# Recognizing a charged and greasy surface on PqqD

A surface that mixes charged and nonpolar groups poses a chemical problem: a binder must cover hydrocarbon without stranding charges away from water. The site examined here, on the pyrroloquinoline quinone biosynthesis peptide chaperone PqqD from Polyangiaceae, sets aspartates and basic residues among leucines and isoleucines. All structures and binding effects described are computed, and none is measured.

Target sequence: MIDGASVLRLGARVRLRHDPARGAFVLLAPERVLLLDSIAATILQSCDGQTSVDTMTNKLAETFAGERERIRADVMTLLQDLADKGLVVT

Starting antibody Fv: VH: EVKLEESGAELVRPGASVTLSCAASGYTFTFFSMHWVKQPPVGGLEWIGTLLVNEGLTAYNQNFKGRATLTADKSSSTAYMELRSLTSEDSAVYYCTRARTSLFPIGSGSPLAYWGQGTSVTVSS VL: DIQMTQSPSSLSASLGGKVTITCQSSQDILGDVGWYQHKPGKGPRLLIHYASKLQPDIPSRFSGSGSGRDYSFSISNLEPEDTATYYCLQYNSFPLTFGAGTKLELK

Modelled complex:
């Protein structure tokens, strides 16, 4: 279970790339290619093995209006879904 | 608590348009996509489309493309679906439902986890 | 479009029993299947996602399994409130598509 102190990285065979033709980031995995919205891209760029969920939350709170704890819960929802699919790992 | 409150029942004439609303609370509205799903009186559930709220990008079921338009108002955290050129086949309950959904490659994302209570639309001559 | 073939269309079962519902997809969906409970007058309720992951606050008597194109959903220790229609949904590819549903009645 992911919490605020969790530090995540992309799965071993998962890569994040910018696609200039689409103007968006893509997440590349052996069985999946995902076009990311700006929020997912921001979160996944922070999945570097050194940045905690709390640190990601603080970065997003500077950019987006909203209560920090609500943003934290929403970030964890996204990350837990990706973790369930093996796209991010702790 | 995540809450999606849909607008009230609609009675409309064939050929008209209707706009349904879905007021969201309890989460960061722009972090998630909003989907719409049709439940006809007989039969199962049919996905209509999705809106990536922050980007304003959409994808539609081909059966509704050209007739359905998904929009949102970020300041009021409210999503909208306009459905045009109504026929009796459009009589149904319509749900809004929140997910995290990638547009490309098509459909990869989260399940439809949080749902409104539904809006009944009746199209009668 | 990915078709989801759900069976059976209806079930009648006894309290305390167990039922199993299946969905077969027309192509590999990589476990991107959710199972929903739907009662009249309410929006569908997500029970299981990613084939086997139980949603928070859903009792463990609900379970899911499967891979590839073949997925199963089971309810054990049936209770009166389990009377509902159950649906599978694939969310691997647009358009998102539901199974036709299974009506469950308890005696």
């Amino acid at each position: 279970m992911i919490d605020g102190a969790s530090v995540l990285r992309l799965g071993a065979r998962v890569r994040l790339r910018h696609d200039p033709a689409r103007g968006a980031f893509v997440l590349l995995a052996p069985e999946r290619v995902l076009l990311l919205d700006s929020i997912a891209a921001t979160i996944l760029q922070s999945c570097d093995g050194q940045t905690s969920v709390d640190t990601m939350t603080n970065k997003l709170a500077e950019t987006f209006a909203g209560e920090r704890e609500r943003i934290r819960a929403d970030v964890m929802t996204l990350l837990q879904d990706l973790a369930d699919k093996g796209l991010v790992v702790t | 608590e995540v809450k999606l409150e849909e607008s009230g029942a609609e009675l409309v004439r064939p050929g008209a348009s209707v706009t349904l609303s879905c007021a969201a609370s309890g989460y960061t509205f722009t972090f998630f996509s909003m989907h719409w799903v049709k439940q006809p009186p007989v039969g199962g559930l049919e996905w209509i489309g999705t809106l990536l709220v922050n980007e304003g990008l959409t994808a539609y079921n081909q059966n509704f493309k050209g007739r359905a338009t998904l929009t949102a108002d970020k300041s009021s955290s409210t999503a909208y679906m306009e459905l045009r050129s109504l026929t009796s086949e459009d009589s149904a309950v319509y749900y809004c439902t929140r997910a995290r959904t990638s547009l490309f490659p098509i459909g990869s994302g989260s399940p439809l986890a949080y749902w409104g209570q539904g809006t009944s639309v009746t199209v009668s001559s | 479009d990915i078709q989801m073939t759900q069976s059976p269309s209806s079930l009648s079962a006894s309290l305390g029993g167990k039922v199993t519902i299946t969905c077969q997809s027309s192509q590999d969906i990589l476990g991107d299947v959710g199972w929903y409970q739907h009662k009249p007058g309410k929006g569908p309720r997500l029970l299981i996602h990613y084939a086997s992951k139980l949603q928070p606050d859903i009792p463990s008597r609900f379970s899911g399994s499967g891979s590839g194109r073949d997925y199963s959903f089971s309810i054990s220790n049936l209770e009166p409130e389990d009377t509902a229609t159950y649906y599978c949904l694939q969310y691997n590819s647009f358009p998102l598509t539901f199974g036709a549903g299974t009506k469950l009645e308890l005696k």

Numbering is sequential along each chain. Antibody residues are marked heavy or light, and unmarked residues belong to the target. Each design modifies, and is compared with, the working design, the best so far.

## The heavy-chain loops and the edge of the site

Heavy R100L/P105I leaves predicted binding about the same. Heavy Leu100 touches Thr77, where arginine had no steady contact. Heavy Ile105 settles against Leu35, but heavy Phe104 gives up its packing there, so one nonpolar contact may simply replace another. The starting design stays.

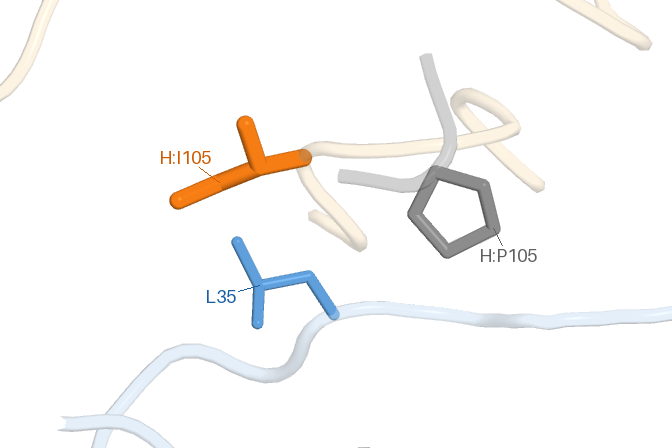
Heavy P105I beside Leu35, the old binder overlaid on the new pose, with the old side chain gray, the new orange and target residues blue. Only one of the repeated predictions is pictured each time, with dashes for its possible hydrogen bonds; the discussion ignores those that don't recur across predictions.

Heavy R98Q also makes little predicted difference and is not kept. Neither arginine nor glutamine holds a steady target contact in this setting.

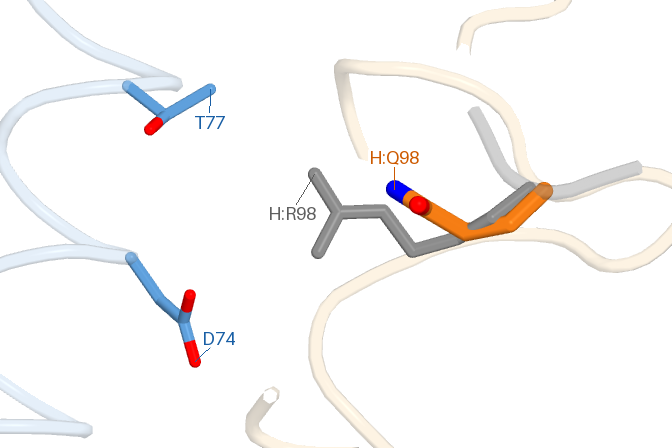
Heavy R98Q near Asp74 and Thr77.

Heavy F31V/E55H is predicted to weaken binding greatly. Heavy Phe31 had covered the nonpolar cluster of Ile39, Phe64 and Ile71, while heavy Glu55 hydrogen-bonded to Ser38 and its backbone. The variant has no reliable placement. Valine's shorter reach, the missing carboxylate or both could be responsible.

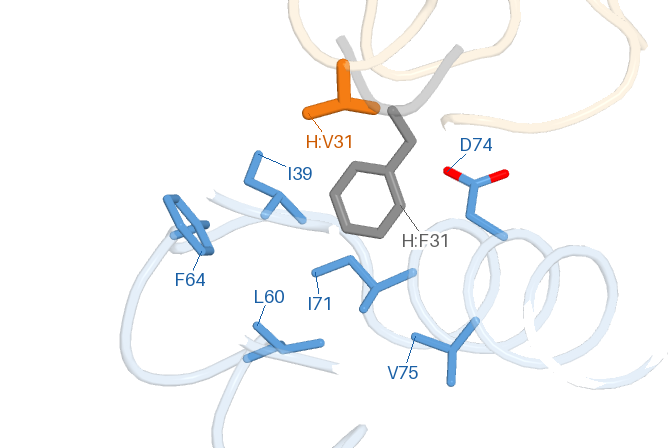
Heavy F31V with Ile39, Phe64, Ile71 and neighboring target residues.

With light L30I, predicted binding is essentially unchanged. Isoleucine still lies against Glu31 and Arg32, and losing the backbone hydrogen bond to Arg32 appears to cost little. Leucine stays.

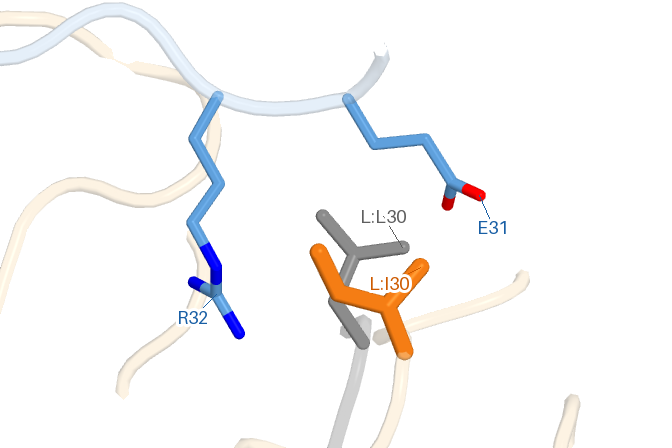
Light L30I beside Glu31 and Arg32.

## The surroundings of Asp37, Ser38 and Asp81

Heavy S102D/L103I/S108E is less likely to bind, by the model. Heavy Ile103 gains packing against Leu34 and Leu78, and heavy Glu108 forms salt bridges to Arg32 and Lys85. However, heavy Asp102 brings a negative charge close to Asp37. Repulsion, or the cost of stripping water from the new carboxylates, may outweigh the gains.

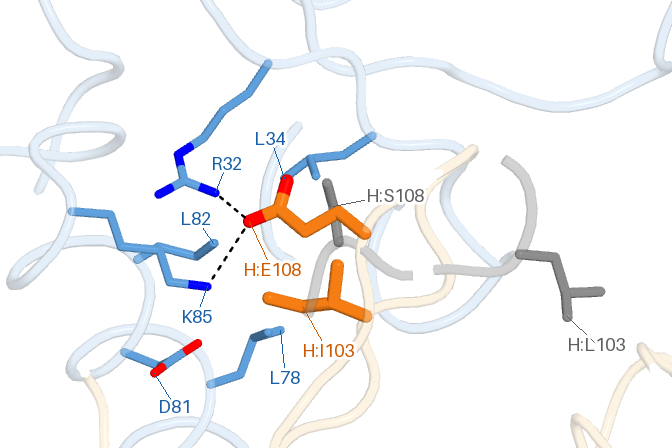
Heavy S108E and L103I with Arg32, Leu34, Leu78, Lys85 and nearby residues.

Heavy N54Q/G109S is predicted to strengthen binding and becomes the working design. Heavy Gln54 loses asparagine's hydrogen bond to Ser38, heavy Ser109 only grazes Lys85, as glycine did, and heavy Phe104 stops packing against Leu35. Heavy Glu55 no longer crowds the charge of Asp37, which may help, but the contacts do not clearly explain the gain. In this design, heavy Arg100 pairs with Asp81.

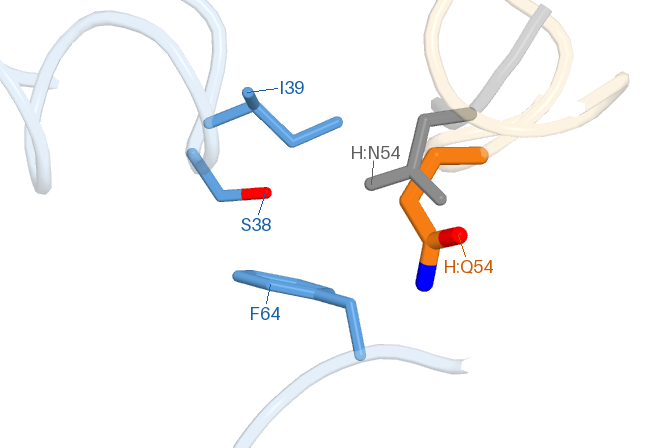
Heavy N54Q near Ser38, Ile39 and Phe64.

Predicted binding is much weaker with heavy R100S/S108A. Serine gives up the Asp81 salt bridge and most contact with Thr77, from which heavy Thr101 also withdraws. Heavy Ala108 meets Arg32 and heavy Phe104 re-engages Leu35, without compensating. Arginine was replaceable before it had a partner, so the lost ion pair is a plausible cause, though not an isolated one.

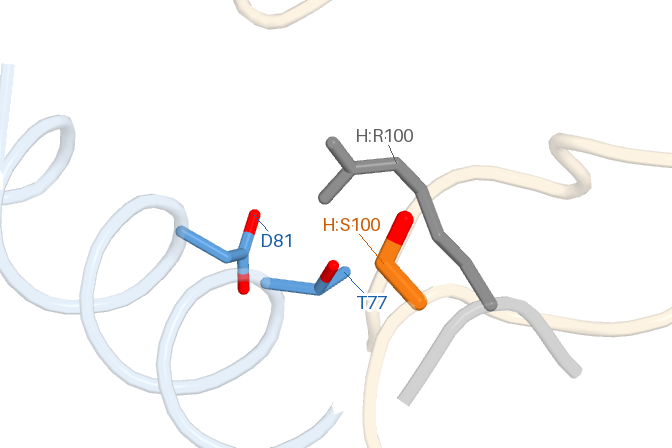
Heavy R100S beside Thr77 and Asp81.

## The Leu35 strand and the helical face

Heavy F104I/I106P has little net effect on predicted binding and is set aside. Heavy Ile104 reaches Arg22 and Val33, while proline loses heavy Ile106's contact with Leu35. The antibody shifts, trading heavy Glu55's hydrogen bonds to Ser38 for contacts that include a salt bridge from heavy Arg100 to Asp37.

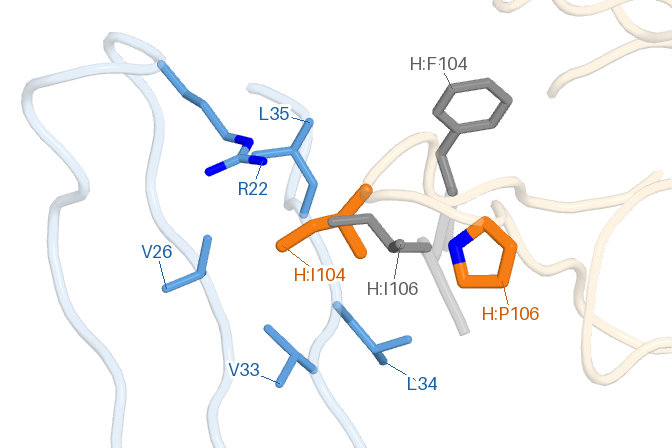
Heavy F104I/I106P near Arg22, Val33 and Leu35, with the old binder overlaid on the new pose.

Heavy Y27W/S108T with light Y50N likewise leaves predicted binding level and is not adopted. Heavy Trp27 and heavy Thr108 only brush the target, and light Asn50 loses most of tyrosine's packing against Asp84 and Lys85. A similar shift again exchanges the Ser38 bonds for the Asp37 salt bridge, suggesting an alternative arrangement of comparable quality.

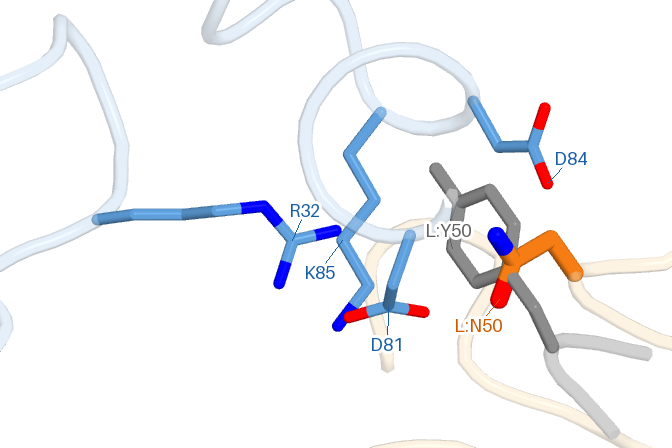
Light Y50N near Arg32, Asp81, Asp84 and Lys85.

Heavy T101S alone is predicted to weaken binding. Threonine rests against Thr77, Leu78 and Asp81, whereas serine retains only Leu78. With the loop otherwise unchanged, the missing methyl group probably leaves the helix less well covered.

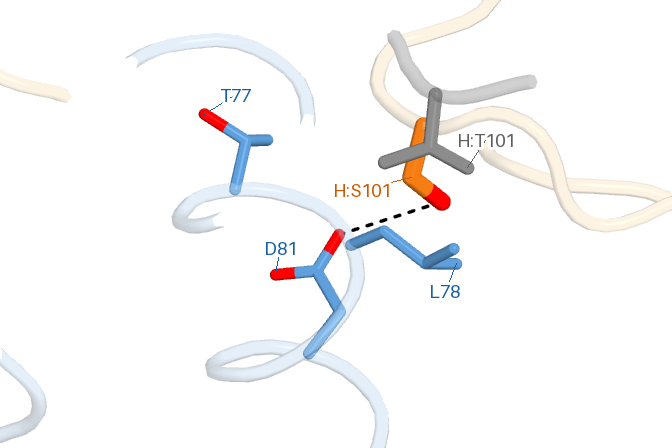
Heavy T101S against Thr77, Leu78 and Asp81.

## The polar anchors and their neighbors

Heavy E55N/P105Y with light D32Q is far less likely to bind, by the model. Previously, heavy Glu55 held Ser38, heavy Pro105 touched Leu34, and light Asp32 bridged Arg32 and Lys85. No dependable pose emerges. Neutral amides cannot form ion pairs, and tyrosine may disturb the loop, but these effects cannot be separated.

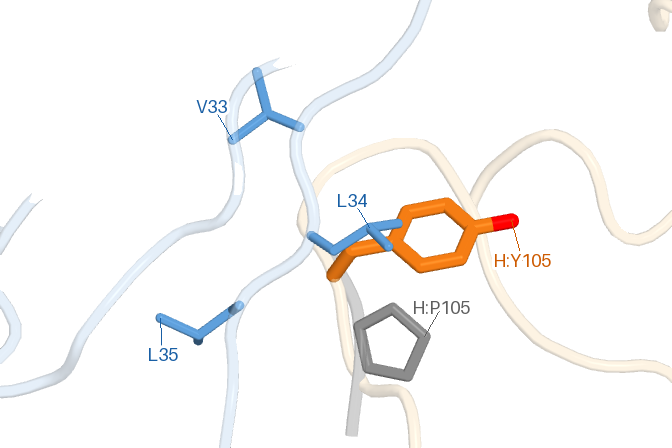
Heavy P105Y near Val33, Leu34 and Leu35.

Heavy Y27N/R100H with light Y50W is predicted to weaken binding sharply. Heavy position 27 remains peripheral, and light Trp50 preserves packing against Asp84 and Lys85. Histidine, shorter than arginine and mostly neutral, loses the Asp81 salt bridge, again suggesting that this pair matters. Heavy-chain contacts with Ile71, Asp74 and Leu78 also lapse.

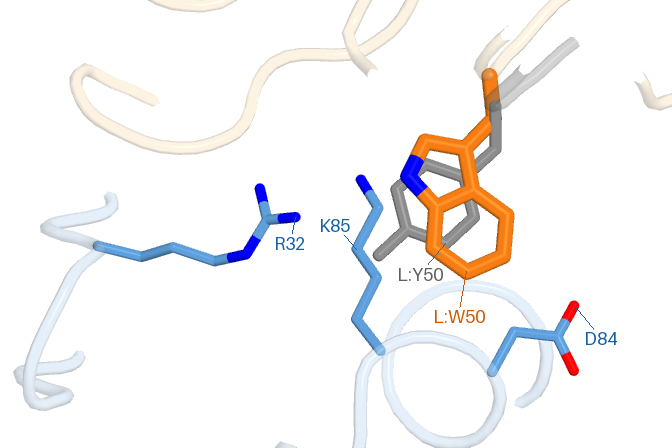
Light Y50W beside Arg32, Asp84 and Lys85.

For heavy T28I/E55F with light Y50W, predicted binding is much weaker, and the model cannot place the antibody with confidence. Heavy Thr28 had only skimmed the target, and light Tyr50 had covered Asp84 and Lys85. Phenylalanine cannot reproduce glutamate's hydrogen bonds to Ser38. Every replacement of heavy Glu55 accompanies an uncertain pose, although always alongside other substitutions.

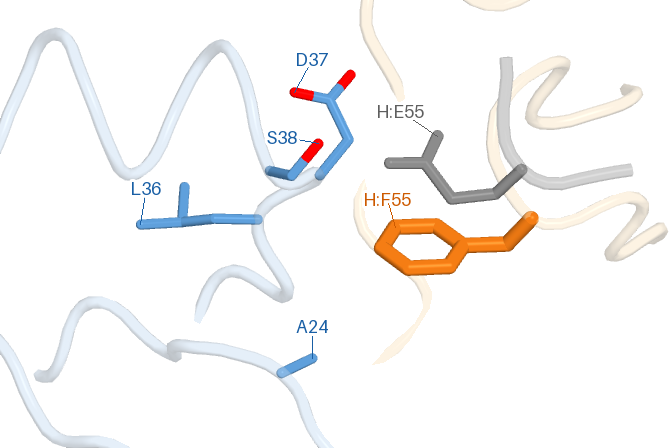
Heavy E55F near Leu36, Asp37 and Ser38.

Heavy I106G with light N92D is predicted to weaken binding. Light position 92 hardly reaches Arg32 either way. Glycine loses the Leu35 contact, the antibody shifts, and heavy Arg100 leaves Asp81 for Asp37. Proline also lost Leu35, in a design with no net penalty, so glycine's flexibility or the accompanying substitution may contribute.

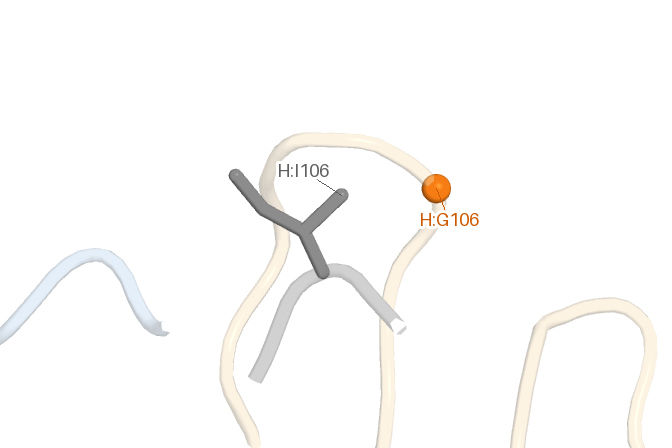
Heavy I106G, with the old binder overlaid on the new pose and no target residue close enough to draw.

## Around Asp74 and Leu78

Heavy L52V/T101S/S102P is more likely to bind, by the model, and becomes the working design. Heavy Val52 keeps the Asp37 contact, while heavy Ser101 loosens its hold on the helix. Heavy Pro102 packs against Asp74 and Leu78, where serine made only glancing contacts. Heavy Phe31 also reaches Asp74, and heavy Glu55 again nears Asp37's charge. Since heavy T101S was unfavorable alone, its companions probably supply the gain, perhaps through proline stiffening the loop and taking over the packing.

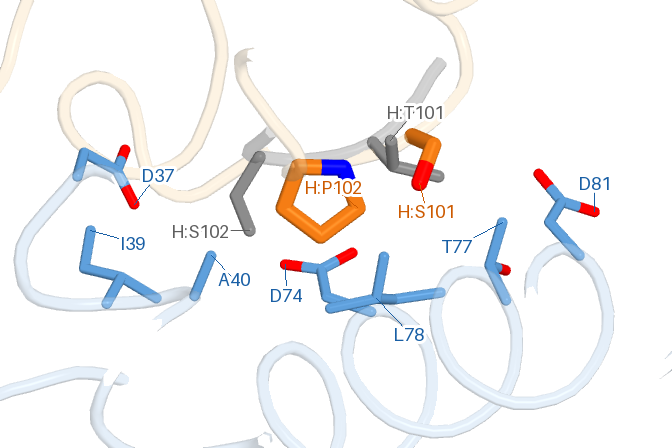
Heavy S102P and T101S near Asp74, Thr77, Leu78 and Asp81.

Heavy F32A is predicted to strengthen binding and is kept. The ring had pressed against Asp74, while alanine makes no steady contact. Heavy Phe31 also leaves Asp74, heavy Arg98 now forms a salt bridge with it, and heavy Arg100 gains packing against Thr77. Removing the ring apparently lets a carboxylate exchange a nonpolar neighbor for a complementary charge.

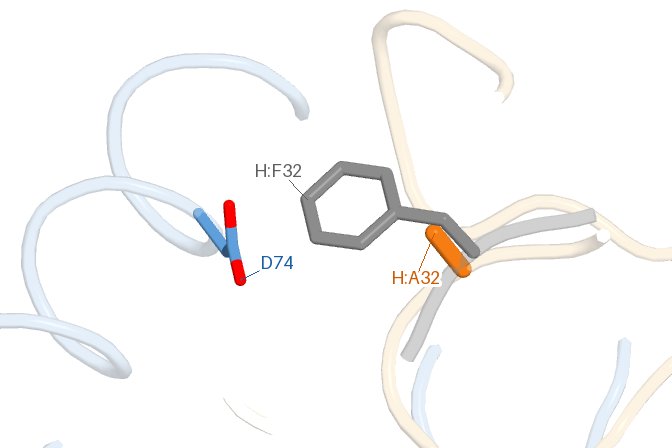
Heavy F32A beside Asp74.

## The whole interface

This last design is the best overall, carrying heavy F32A/L52V/N54Q/T101S/S102P/G109S and an unchanged light chain. Its interface is confidently modelled, and its predicted binding is much stronger than at the start.

Final sequence: VH: EVKLEESGAELVRPGASVTLSCAASGYTFTFASMHWVKQPPVGGLEWIGTLVVQEGLTAYNQNFKGRATLTADKSSSTAYMELRSLTSEDSAVYYCTRARSPLFPIGSSSPLAYWGQGTSVTVSS VL: DIQMTQSPSSLSASLGGKVTITCQSSQDILGDVGWYQHKPGKGPRLLIHYASKLQPDIPSRFSGSGSGRDYSFSISNLEPEDTATYYCLQYNSFPLTFGAGTKLELK

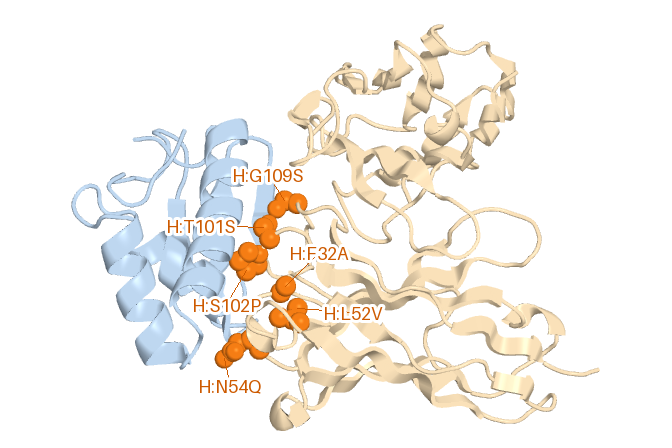
The final complex, with the target pale blue, the antibody pale orange and side chains that differ from the start as orange spheres.

The predictions favor nonpolar cover for the target's hydrocarbon: heavy Phe31 over Ile39, Phe64 and Ile71, helped by heavy Gln54; heavy Pro102 and heavy Leu103 against Leu78; and heavy Ile106 along Leu35, with a backbone hydrogen bond. Light Tyr50 lies across Asp84 and Lys85, though it seems less essential.

They also favor long cationic side chains at heavy 98 and 100 for Asp74 and Asp81, a carboxylate at light 32 for Arg32 and Lys85, and glutamate at heavy 55 for Ser38, despite its proximity to Asp37. Several of these preferences rest on combined substitutions. The changes to avoid, by the model, are an added acid beside Asp37, a shortened heavy 100 once it pairs with Asp81, a trimmed heavy 101 without compensating packing, and a bulky ring at heavy 32 that screens Asp74 from its partner.